A histidine at the end of a helix marks this site on the HigA family addiction module antidote protein from Burkholderiales. An antibody Fv meets it with the heavy chain, while the light chain reaches toward the target's N-terminus. All structures here are predicted, and the binding outcomes are computed from their interfaces rather than measured.

Target sequence: MITMHPGEYLQVSYMEPHGLTQKDLAASLGVSTAAVSRLLAGKSDLSPEMAVRLQLVFGRSAESWMSMQTSHSLALAKAALDPASVRPIFLGEKDAA

Starting design: VH: DVQLQESGPGLVKPSQSLSLTCSVTGYSITSEGFWNWIRQFPGNKLEWMGYIQFKGIILYNPSLKNRVSITRDTSKNQFFLKLNSVTAEDTARYYCTRVYDFDEYWGQGTLVTVSA VL: DIVMTQSQKFMSTSVGDRVSITCKASQNIYSLLAWYQQKPGQSPKLLIYSASKRNTGVPDRFTGSGSGTDFTLTINNMKSEDLADYFCQQSLKGVLTFGAGTKLELK

Backbone model:
Amino acid sequence: MITMHPGEYLQVSYMEPHGLTQKDLAASLGVSTAAVSRLLAGKSDLSPEMAVRLQLVFGRSAESWMSMQTSHSLALAKAALDPASVRPIFLGEKDAA
Amino acid sequence: DVQLQESGPGLVKPSQSLSLTCSVTGYSITSEGFWNWIRQFPGNKLEWMGYIQFKGIILYNPSLKNRVSITRDTSKNQFFLKLNSVTAEDTARYYCTRVYDFDEYWGQGTLVTVSA
Amino acid sequence: DIVMTQSQKFMSTSVGDRVSITCKASQNIYSLLAWYQQKPGQSPKLLIYSASKRNTGVPDRFTGSGSGTDFTLTINNMKSEDLADYFCQQSLKGVLTFGAGTKLELK
Repeated sequence: MITMHPGEYLQVSYMEPHGLTQKDLAASLGVSTAAVSRLLAGKSDLSPEMAVRLQLVFGRSAESWMSMQTSHSLALAKAALDPASVRPIFLGEKDAA
Repeated sequence: DVQLQESGPGLVKPSQSLSLTCSVTGYSITSEGFWNWIRQFPGNKLEWMGYIQFKGIILYNPSLKNRVSITRDTSKNQFFLKLNSVTAEDTARYYCTRVYDFDEYWGQGTLVTVSA
Repeated sequence: DIVMTQSQKFMSTSVGDRVSITCKASQNIYSLLAWYQQKPGQSPKLLIYSASKRNTGVPDRFTGSGSGTDFTLTINNMKSEDLADYFCQQSLKGVLTFGAGTKLELK
């Protein structure tokens, strides 16, 4: 499964169409250019605080930003987990064999 | 409840400009949302033309960038489409919309015919 | 620009049928795809967003699937009120693009 980090979405959906630089974005968000660089490169998760900042700058809801991050993070976790490494807990009555 | 209504001339001559108004009730155009123009051609093909965002930030479809302008009058709660140098290929039903996340409101659309 | 292709312009169907409408993106759009329904004389309405999530009020007989470049809208137990045009739309790029639409018709 191919998933999109919110930083890539921010780049292609907002920065590129509007001709924004990382410096412009950092200034608008009130954060460092390093924080912007890590987010755009997919090297940091999008935090709830950043989601609120993005809502205030671009108008897309913080909940939408967090949903995208959650979907991305879950897809990576599911791909990385060996299902055989975990066992369900049996909590019910079991028929005798 | 949010309502959008398109208005303007239904017939425009080639080489002239098409001008439309979207009148919005039930919600302020300066509150959250992206206020779009979308047109639908006689073959049902849909084309997004651009938006003006609630803070006034504008984005145009690059295929129309030299012909289209979108403006607003916040005191009248209206936003506008102007399309310059029209041809018969611009004949379409023009819609205005509001989008905020997955909440979408569409006007009824207004037919504009470009004909000599 | 991202080109959205709906190869089926018309599809004949009957009430009660299972109908699948396809949409292909010219590049990976992940799951950033919406489906719209447009009935005669009406404006388009959002049915499915994020490829598979039903909008409020949309019956569960409508399901969306797919990711990447290939997407499907499925209508189970088709009803007469489902006769409409259906459009896919990519939401990855800020410049939105639509498929040309698929019209469902009675046999």

Numbering is sequential along each chain. At the start, heavy Tyr51 hydrogen-bonds to target His18, and heavy Leu59 rests against target Pro17 and His18. Heavy Gln53, Phe54 and Lys55 engage the target from Leu56 to Gly59, and heavy Asp101 bonds to target Ser61 and Ser64. Light Tyr30, Leu32 and Leu92 cover target residues between Thr3 and Ser13.

## Design 1: heavy 53, 59 and 102

What do heavy Gln53→Tyr, Leu59→Asp and Phe102→Val do together? Predicted binding is greatly reduced, and no reliable complex emerges. Heavy Gln53 originally bonds to the backbone of target Phe58, and heavy Phe102 grazes target Arg60. A charge in place of the leucine beside target Pro17 may be costly, but the three effects cannot be separated.

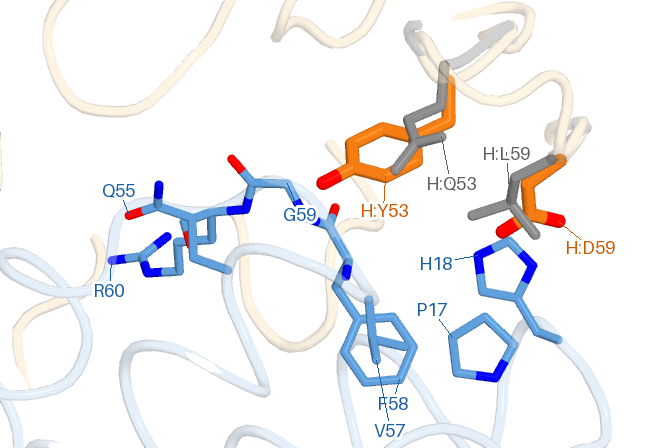
Heavy Gln53→Tyr and Leu59→Asp are laid onto the earlier pose, with old side chains gray, new ones orange and target residues, including Pro17, His18 and Phe58, blue. Only one of the repeated predictions is pictured each time, with dashes for its possible hydrogen bonds; some don't hold up in repeat predictions, and the text doesn't count them.

## Design 2: heavy 53

How does heavy Gln53→Leu fare alone? Predicted binding is essentially unchanged, so the starting design stays. Leucine cannot make glutamine's hydrogen bond to the backbone of target Phe58 and only brushes that residue, suggesting that the bond adds little net benefit.

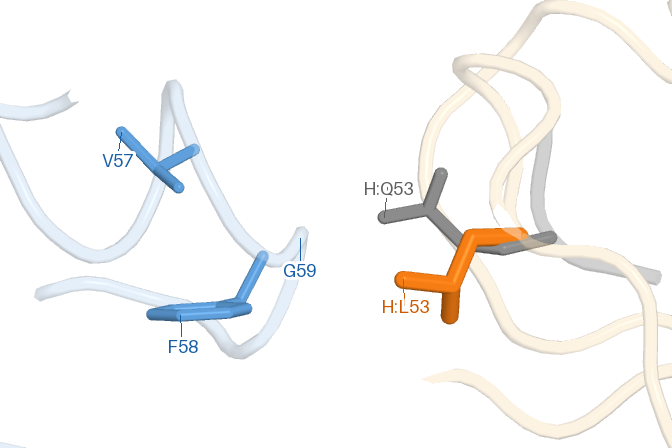
Heavy Gln53→Leu is shown with target Val57, Phe58 and Gly59.

## Design 3: heavy 57

Does moving a methyl branch, in heavy Ile57→Leu, matter? Predicted affinity increases, and this becomes the best design so far. Isoleucine only skims target His18 and Val57, whereas leucine settles against target His18 and Phe58. Branching farther from the backbone probably helps it reach those rings.

Nearby, heavy Phe34 gains contact with target Phe58, heavy Phe54 meets target Leu56, and heavy Gln53 bonds to the backbone of target Val57. Heavy Lys55 loses its bond to target Leu56, and light Tyr30 its packing against target Glu8.

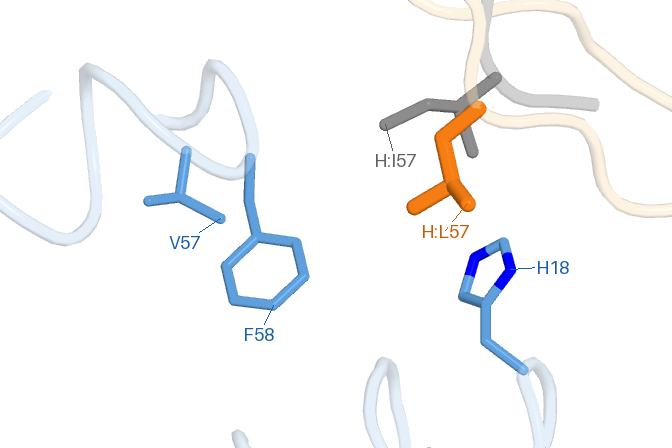
Heavy Ile57→Leu is shown with target His18, Val57 and Phe58.

## Design 4: tyrosine at heavy 59

What follows from heavy Leu59→Tyr? It scores far below the best design so far. Tyrosine still lies against target Pro17 and His18, but heavy Gln53 loses its bond to target Val57, and heavy Phe54 leaves target Leu56. The larger ring may displace the rest of CDR-H2.

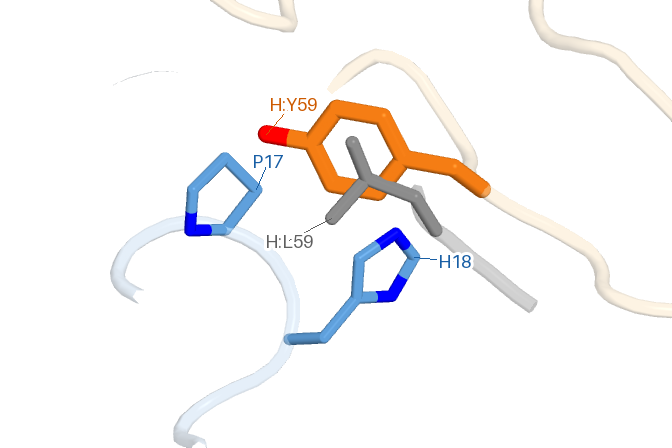
Heavy Leu59→Tyr appears beside target Pro17 and His18.

## Design 5: heavy 58, light 30 and 94

How do heavy Ile58→Thr, light Tyr30→Leu and light Gly94→Ser combine? Predicted affinity decreases sharply, leaving the antibody's placement uncertain. Beforehand, the heavy Ile58 backbone bonds to target His18, and light Gly94 grazes target Ser13 and Pro17. Light Tyr30 covers target Ile2, Thr3 and Met4 and bonds to target Glu8. Leucine has neither its ring nor its hydroxyl, one possible cause.

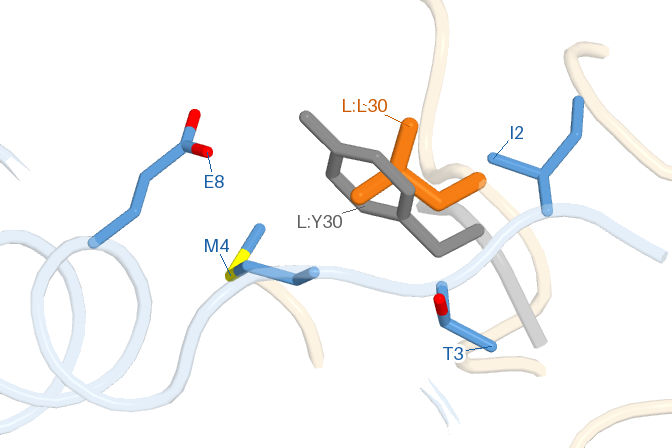
Light Tyr30→Leu appears with target Ile2, Thr3, Met4 and Glu8.

## Design 6: isoleucine at heavy 59

What does the isomer swap heavy Leu59→Ile do? It is predicted to impair binding severely, and the complex is no longer modelled with confidence. Size and hydrophobicity hardly change, so the fit against target Pro17 and His18 probably depends on where the side chain branches.

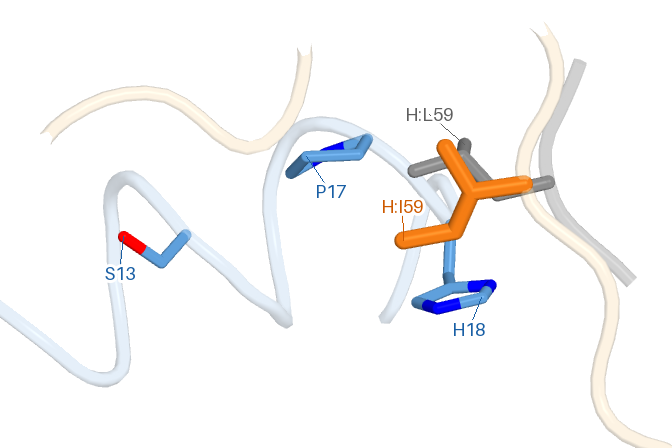
Heavy Leu59→Ile is shown with target Ser13, Pro17 and His18.

## Design 7: heavy 59 and light 92

What if heavy Leu59→Ile comes with light Leu92→Gly? Predicted binding is again greatly reduced, with no dependable pose. Glycine removes a side chain that covers target Met4 and Val12. Its own cost is unknown, since the heavy replacement already causes a large drop alone.

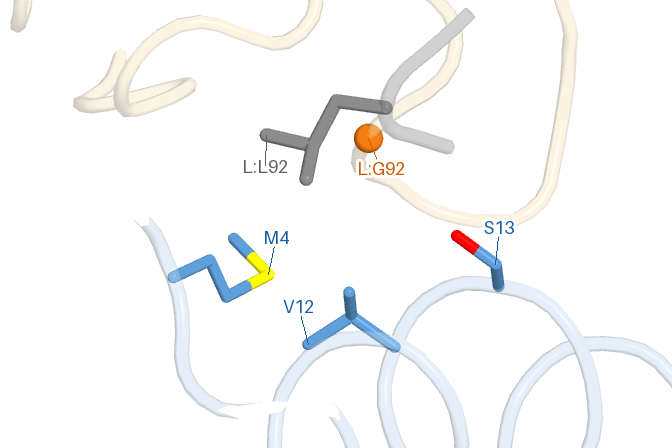
Light Leu92→Gly is shown with target Met4, Val12 and Ser13.

## Design 8: light 30

How does the interface respond to light Tyr30→Glu? Predicted affinity decreases steeply, and no trustworthy arrangement is found. The ring lying across target Ile2, Thr3 and Met4 gives way to a negative charge, which may repel target Glu8, the tyrosine's hydrogen-bond partner.

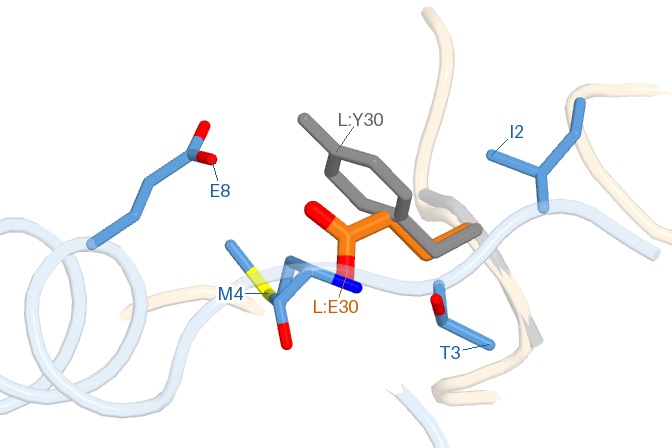
Light Tyr30→Glu is laid onto the earlier pose beside target Ile2, Thr3, Met4 and Glu8.

## Design 9: heavy 34, 57 and 58

What comes of heavy Phe34→Glu, Leu57→Ser and Ile58→His? Predicted binding is reduced. Heavy Phe34 presses against target Tyr14 and Phe58, but glutamate only grazes the tyrosine. Heavy Ser57 makes no lasting contact, and heavy position 58 loses its backbone bond to target His18. Less nonpolar cover over target Phe58 plausibly contributes.

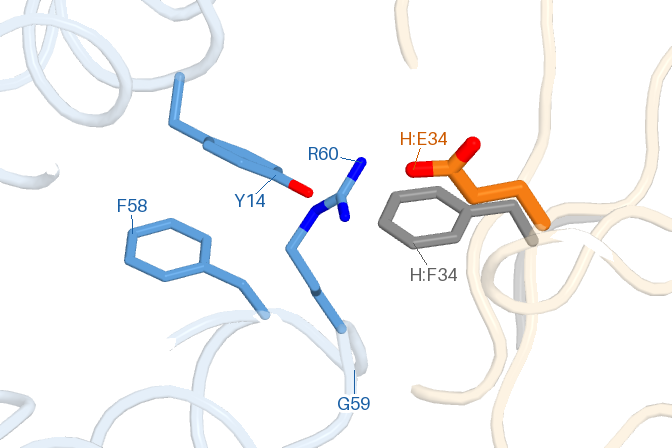
Heavy Phe34→Glu appears with target Tyr14, Phe58, Gly59 and Arg60.

## Design 10: heavy 55, light 30 and 94

Where do heavy Lys55→Ile, light Tyr30→Arg and light Gly94→Thr leave the design? It scores far below the best design so far and cannot be placed reliably. Heavy Lys55 and light Gly94 have only marginal contacts to lose, so the missing tyrosine ring is a likely, though unisolated, cause.

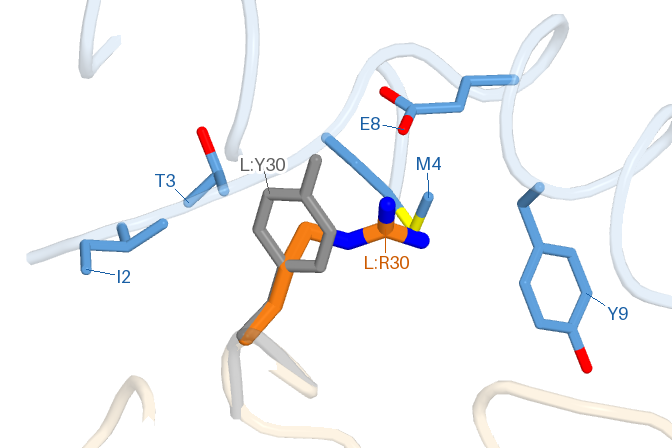
Light Tyr30→Arg is laid onto the earlier pose near target Ile2, Met4 and Glu8.

## Design 11: three aromatic replacements

What happens with heavy Leu59→Phe, light Tyr30→Trp and light Leu32→Phe? Predicted affinity decreases. All three positions keep their packing partners, and light Phe32 reaches beyond target Tyr9 to target Met4 and Met68. However, light Trp30 lacks the bond to target Glu8, and heavy Phe54 leaves target Leu56. The added contact apparently does not compensate.

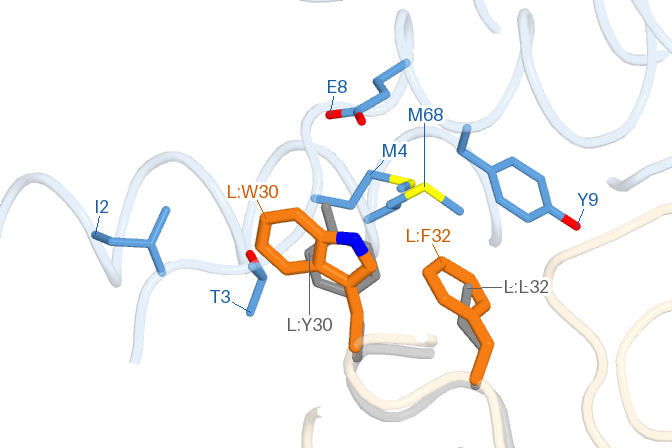
Light Tyr30→Trp and Leu32→Phe appear near target Met4, Glu8, Tyr9 and Met68.

## Design 12: histidine at heavy 59

What is the effect of heavy Leu59→His? Predicted binding is strongly reduced. Histidine keeps contact with target His18 but loses target Pro17, perhaps because a polar ring suits proline's hydrocarbon face poorly. The contacts that heavy Phe34, Gln53 and Phe54 gain in design 3 also disappear.

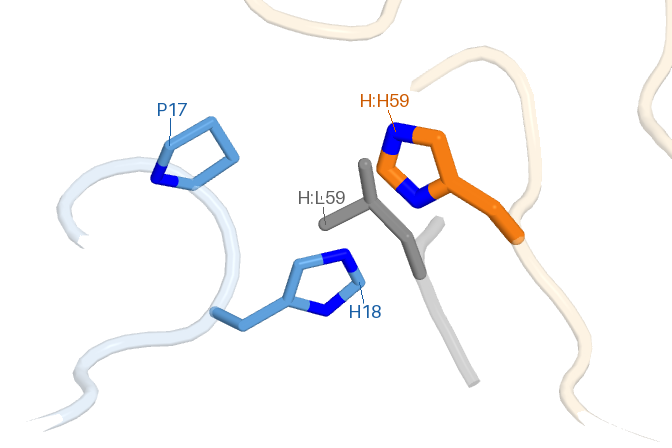
Heavy Leu59→His is shown with target Pro17 and His18.

## Design 13: heavy 51 and 57

How do heavy Tyr51→Asn and Leu57→Met fare? The pair is predicted to impair binding. The shorter asparagine loses tyrosine's packing and hydrogen bond with target His18, while methionine trades target His18 and Phe58 for target Leu56. Both withdraw from the same histidine, which may explain the decline.

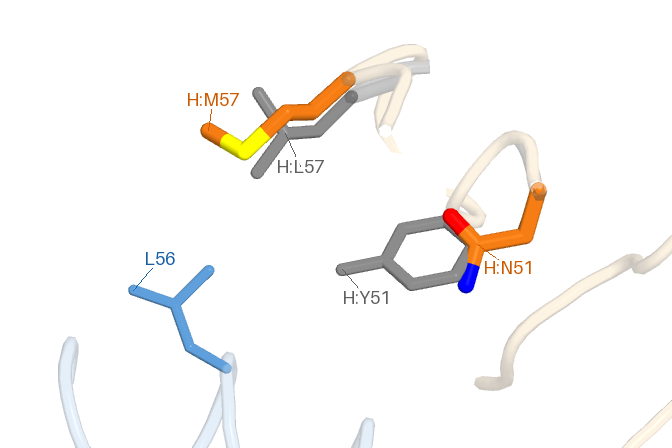
Heavy Leu57→Met and Tyr51→Asn appear with target Leu56, the old binder laid onto the new pose.

## Design 14: heavy 58, light 30 and 32

What about heavy Ile58→Asn with light Tyr30→Gln and Leu32→Tyr? Predicted affinity decreases greatly, and the pose is too uncertain to read. The original residues meet target His18, the N-terminal stretch and Tyr9, respectively. Losing the ring at light 30 may again matter, although any of the three could contribute.

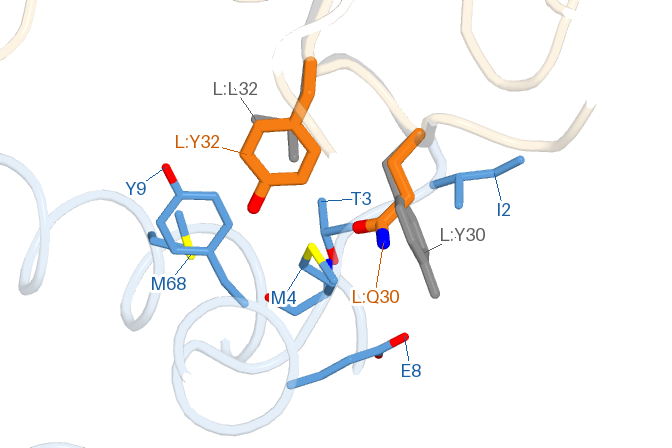
Light Leu32→Tyr and Tyr30→Gln are laid onto the earlier pose near target Met4, Glu8 and Tyr9.

## Design 15: heavy 54 and 55, light 28

What results from heavy Phe54→Ile, heavy Lys55→Ile and light Asn28→Ala? The design scores far below the best design so far and docks differently. Heavy Phe54 spans target Leu56 through Gly59, whereas isoleucine sits against target Ser61. The other two positions make faint contact at most, so the flat ring may help set the pose.

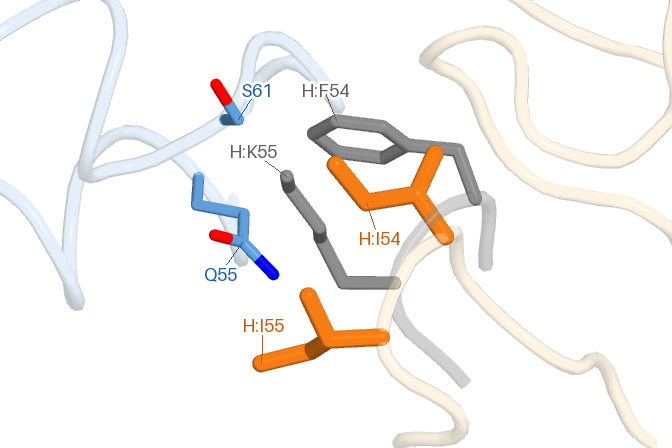
Heavy Phe54→Ile and Lys55→Ile appear with target Gln55 and Ser61, the old binder laid onto the new pose.

## Design 16: heavy 34, light 91 and 96

What do heavy Phe34→His, light Ser91→Glu and light Leu96→Tyr bring? Predicted binding is improved, and all three are carried forward. Heavy His34 hydrogen-bonds to target Tyr14, replacing phenylalanine's packing against target Tyr14 and Phe58. Light Glu91 just brushes target Tyr9, as light Tyr96 does target Ser13, and heavy Phe54 loses target Leu56. The new bond is a plausible contributor, but no design isolates it.

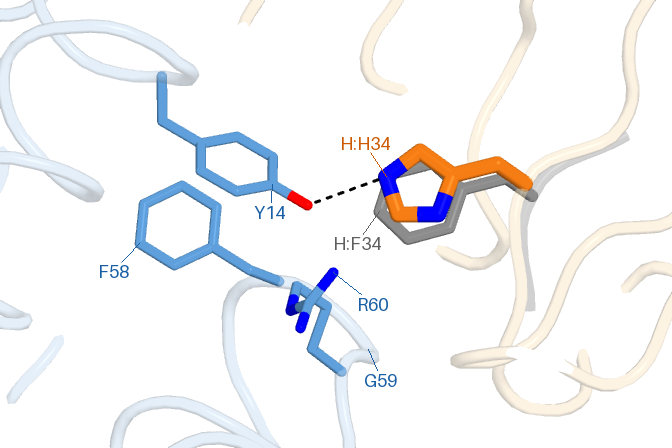
Heavy Phe34→His appears with target Tyr14, Phe58, Gly59 and Arg60.

## Design 17: heavy 51 and 100

How do heavy Tyr51→Ala and Tyr100→Arg affect the interface? They are predicted to impair binding greatly, and no convincing complex forms. Heavy Tyr51 holds target His18, while heavy Tyr100 lies over target Gly59 and Ser61. Removing both rings probably loosens two patches at once.

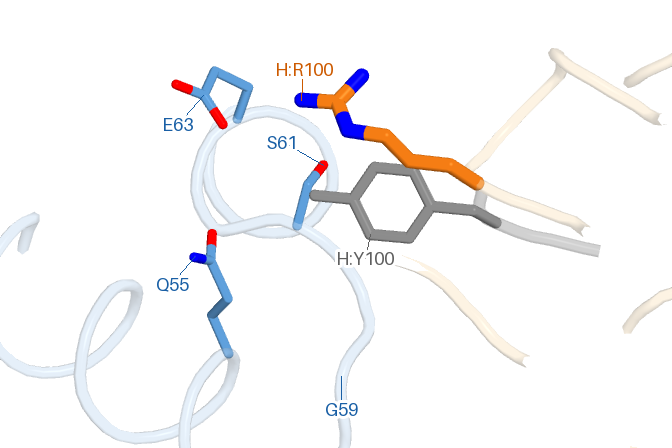
Heavy Tyr100→Arg is shown with target Gln55, Gly59, Ser61 and Glu63.

## Design 18: heavy 33 and light 96

What follows from heavy Gly33→Ala with light Tyr96→Arg? Predicted affinity increases, and both replacements are kept. Alanine, like glycine, only grazes target Gly59, and arginine has no persistent target contact where tyrosine brushes target Ser13. Elsewhere, heavy Asp101 regains its bond to target Ser64, while the light Leu92 backbone loses its bond to target Ser13. Contacts at the replaced positions do not explain the gain.

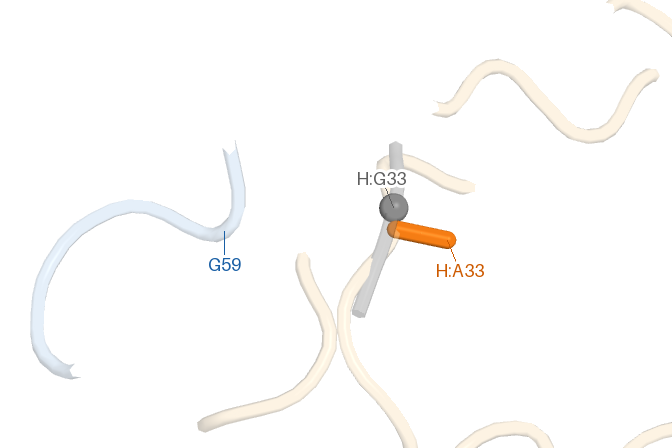
Heavy Gly33→Ala is shown with target Gly59.

## What the predictions favor

Design 18 is the best overall, with predicted binding greatly improved over the start. It carries heavy Gly33→Ala, Phe34→His and Ile57→Leu, plus light Ser91→Glu and Leu96→Arg.

Final design: VH: DVQLQESGPGLVKPSQSLSLTCSVTGYSITSEAHWNWIRQFPGNKLEWMGYIQFKGLILYNPSLKNRVSITRDTSKNQFFLKLNSVTAEDTARYYCTRVYDFDEYWGQGTLVTVSA VL: DIVMTQSQKFMSTSVGDRVSITCKASQNIYSLLAWYQQKPGQSPKLLIYSASKRNTGVPDRFTGSGSGTDFTLTINNMKSEDLADYFCQQELKGVRTFGAGTKLELK

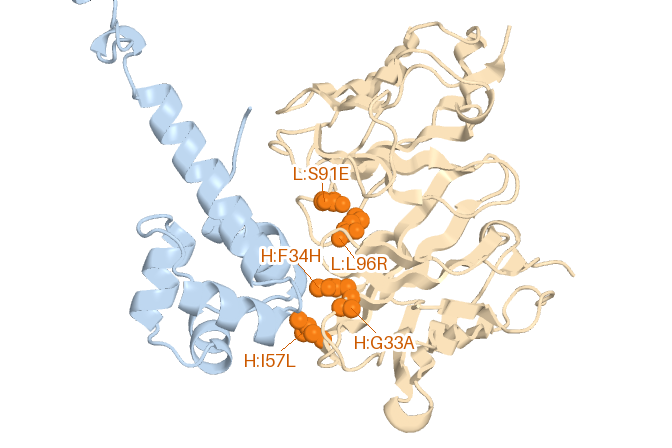
The whole final complex shows the target in pale blue and the binder in pale orange, with side chains that differ from the start as orange spheres.

Around target Pro17 and His18, the predictions favor leucines at heavy 57 and 59, alongside the hydrogen-bonding ring of heavy Tyr51. Shape appears decisive, because leucine scores above isoleucine at both positions in single replacements. At the target's N-terminal end, they favor light Tyr30, whose ring packs while its hydroxyl can reach target Glu8. Light Leu32 and Leu92 add nonpolar cover, and light Ser31 and Ser67 bond to the backbone of target Ile2 in the final model.

Along target Gln55 to Ser64, that model uses rings at heavy 54 and 100 and hydrogen-bonding acids at heavy 32 and 101. Heavy His34 offers target Tyr14 a polar partner, though it, heavy Ala33, light Glu91 and light Arg96 are supported only in combinations.

The predictions argue most directly against isoleucine, tyrosine or histidine at heavy 59 and glutamate at light 30. Combinations that remove the rings at heavy 51, 54 or 100 also score lower, so the favored binder keeps those aromatics, light Tyr30 and the two leucines beside target His18.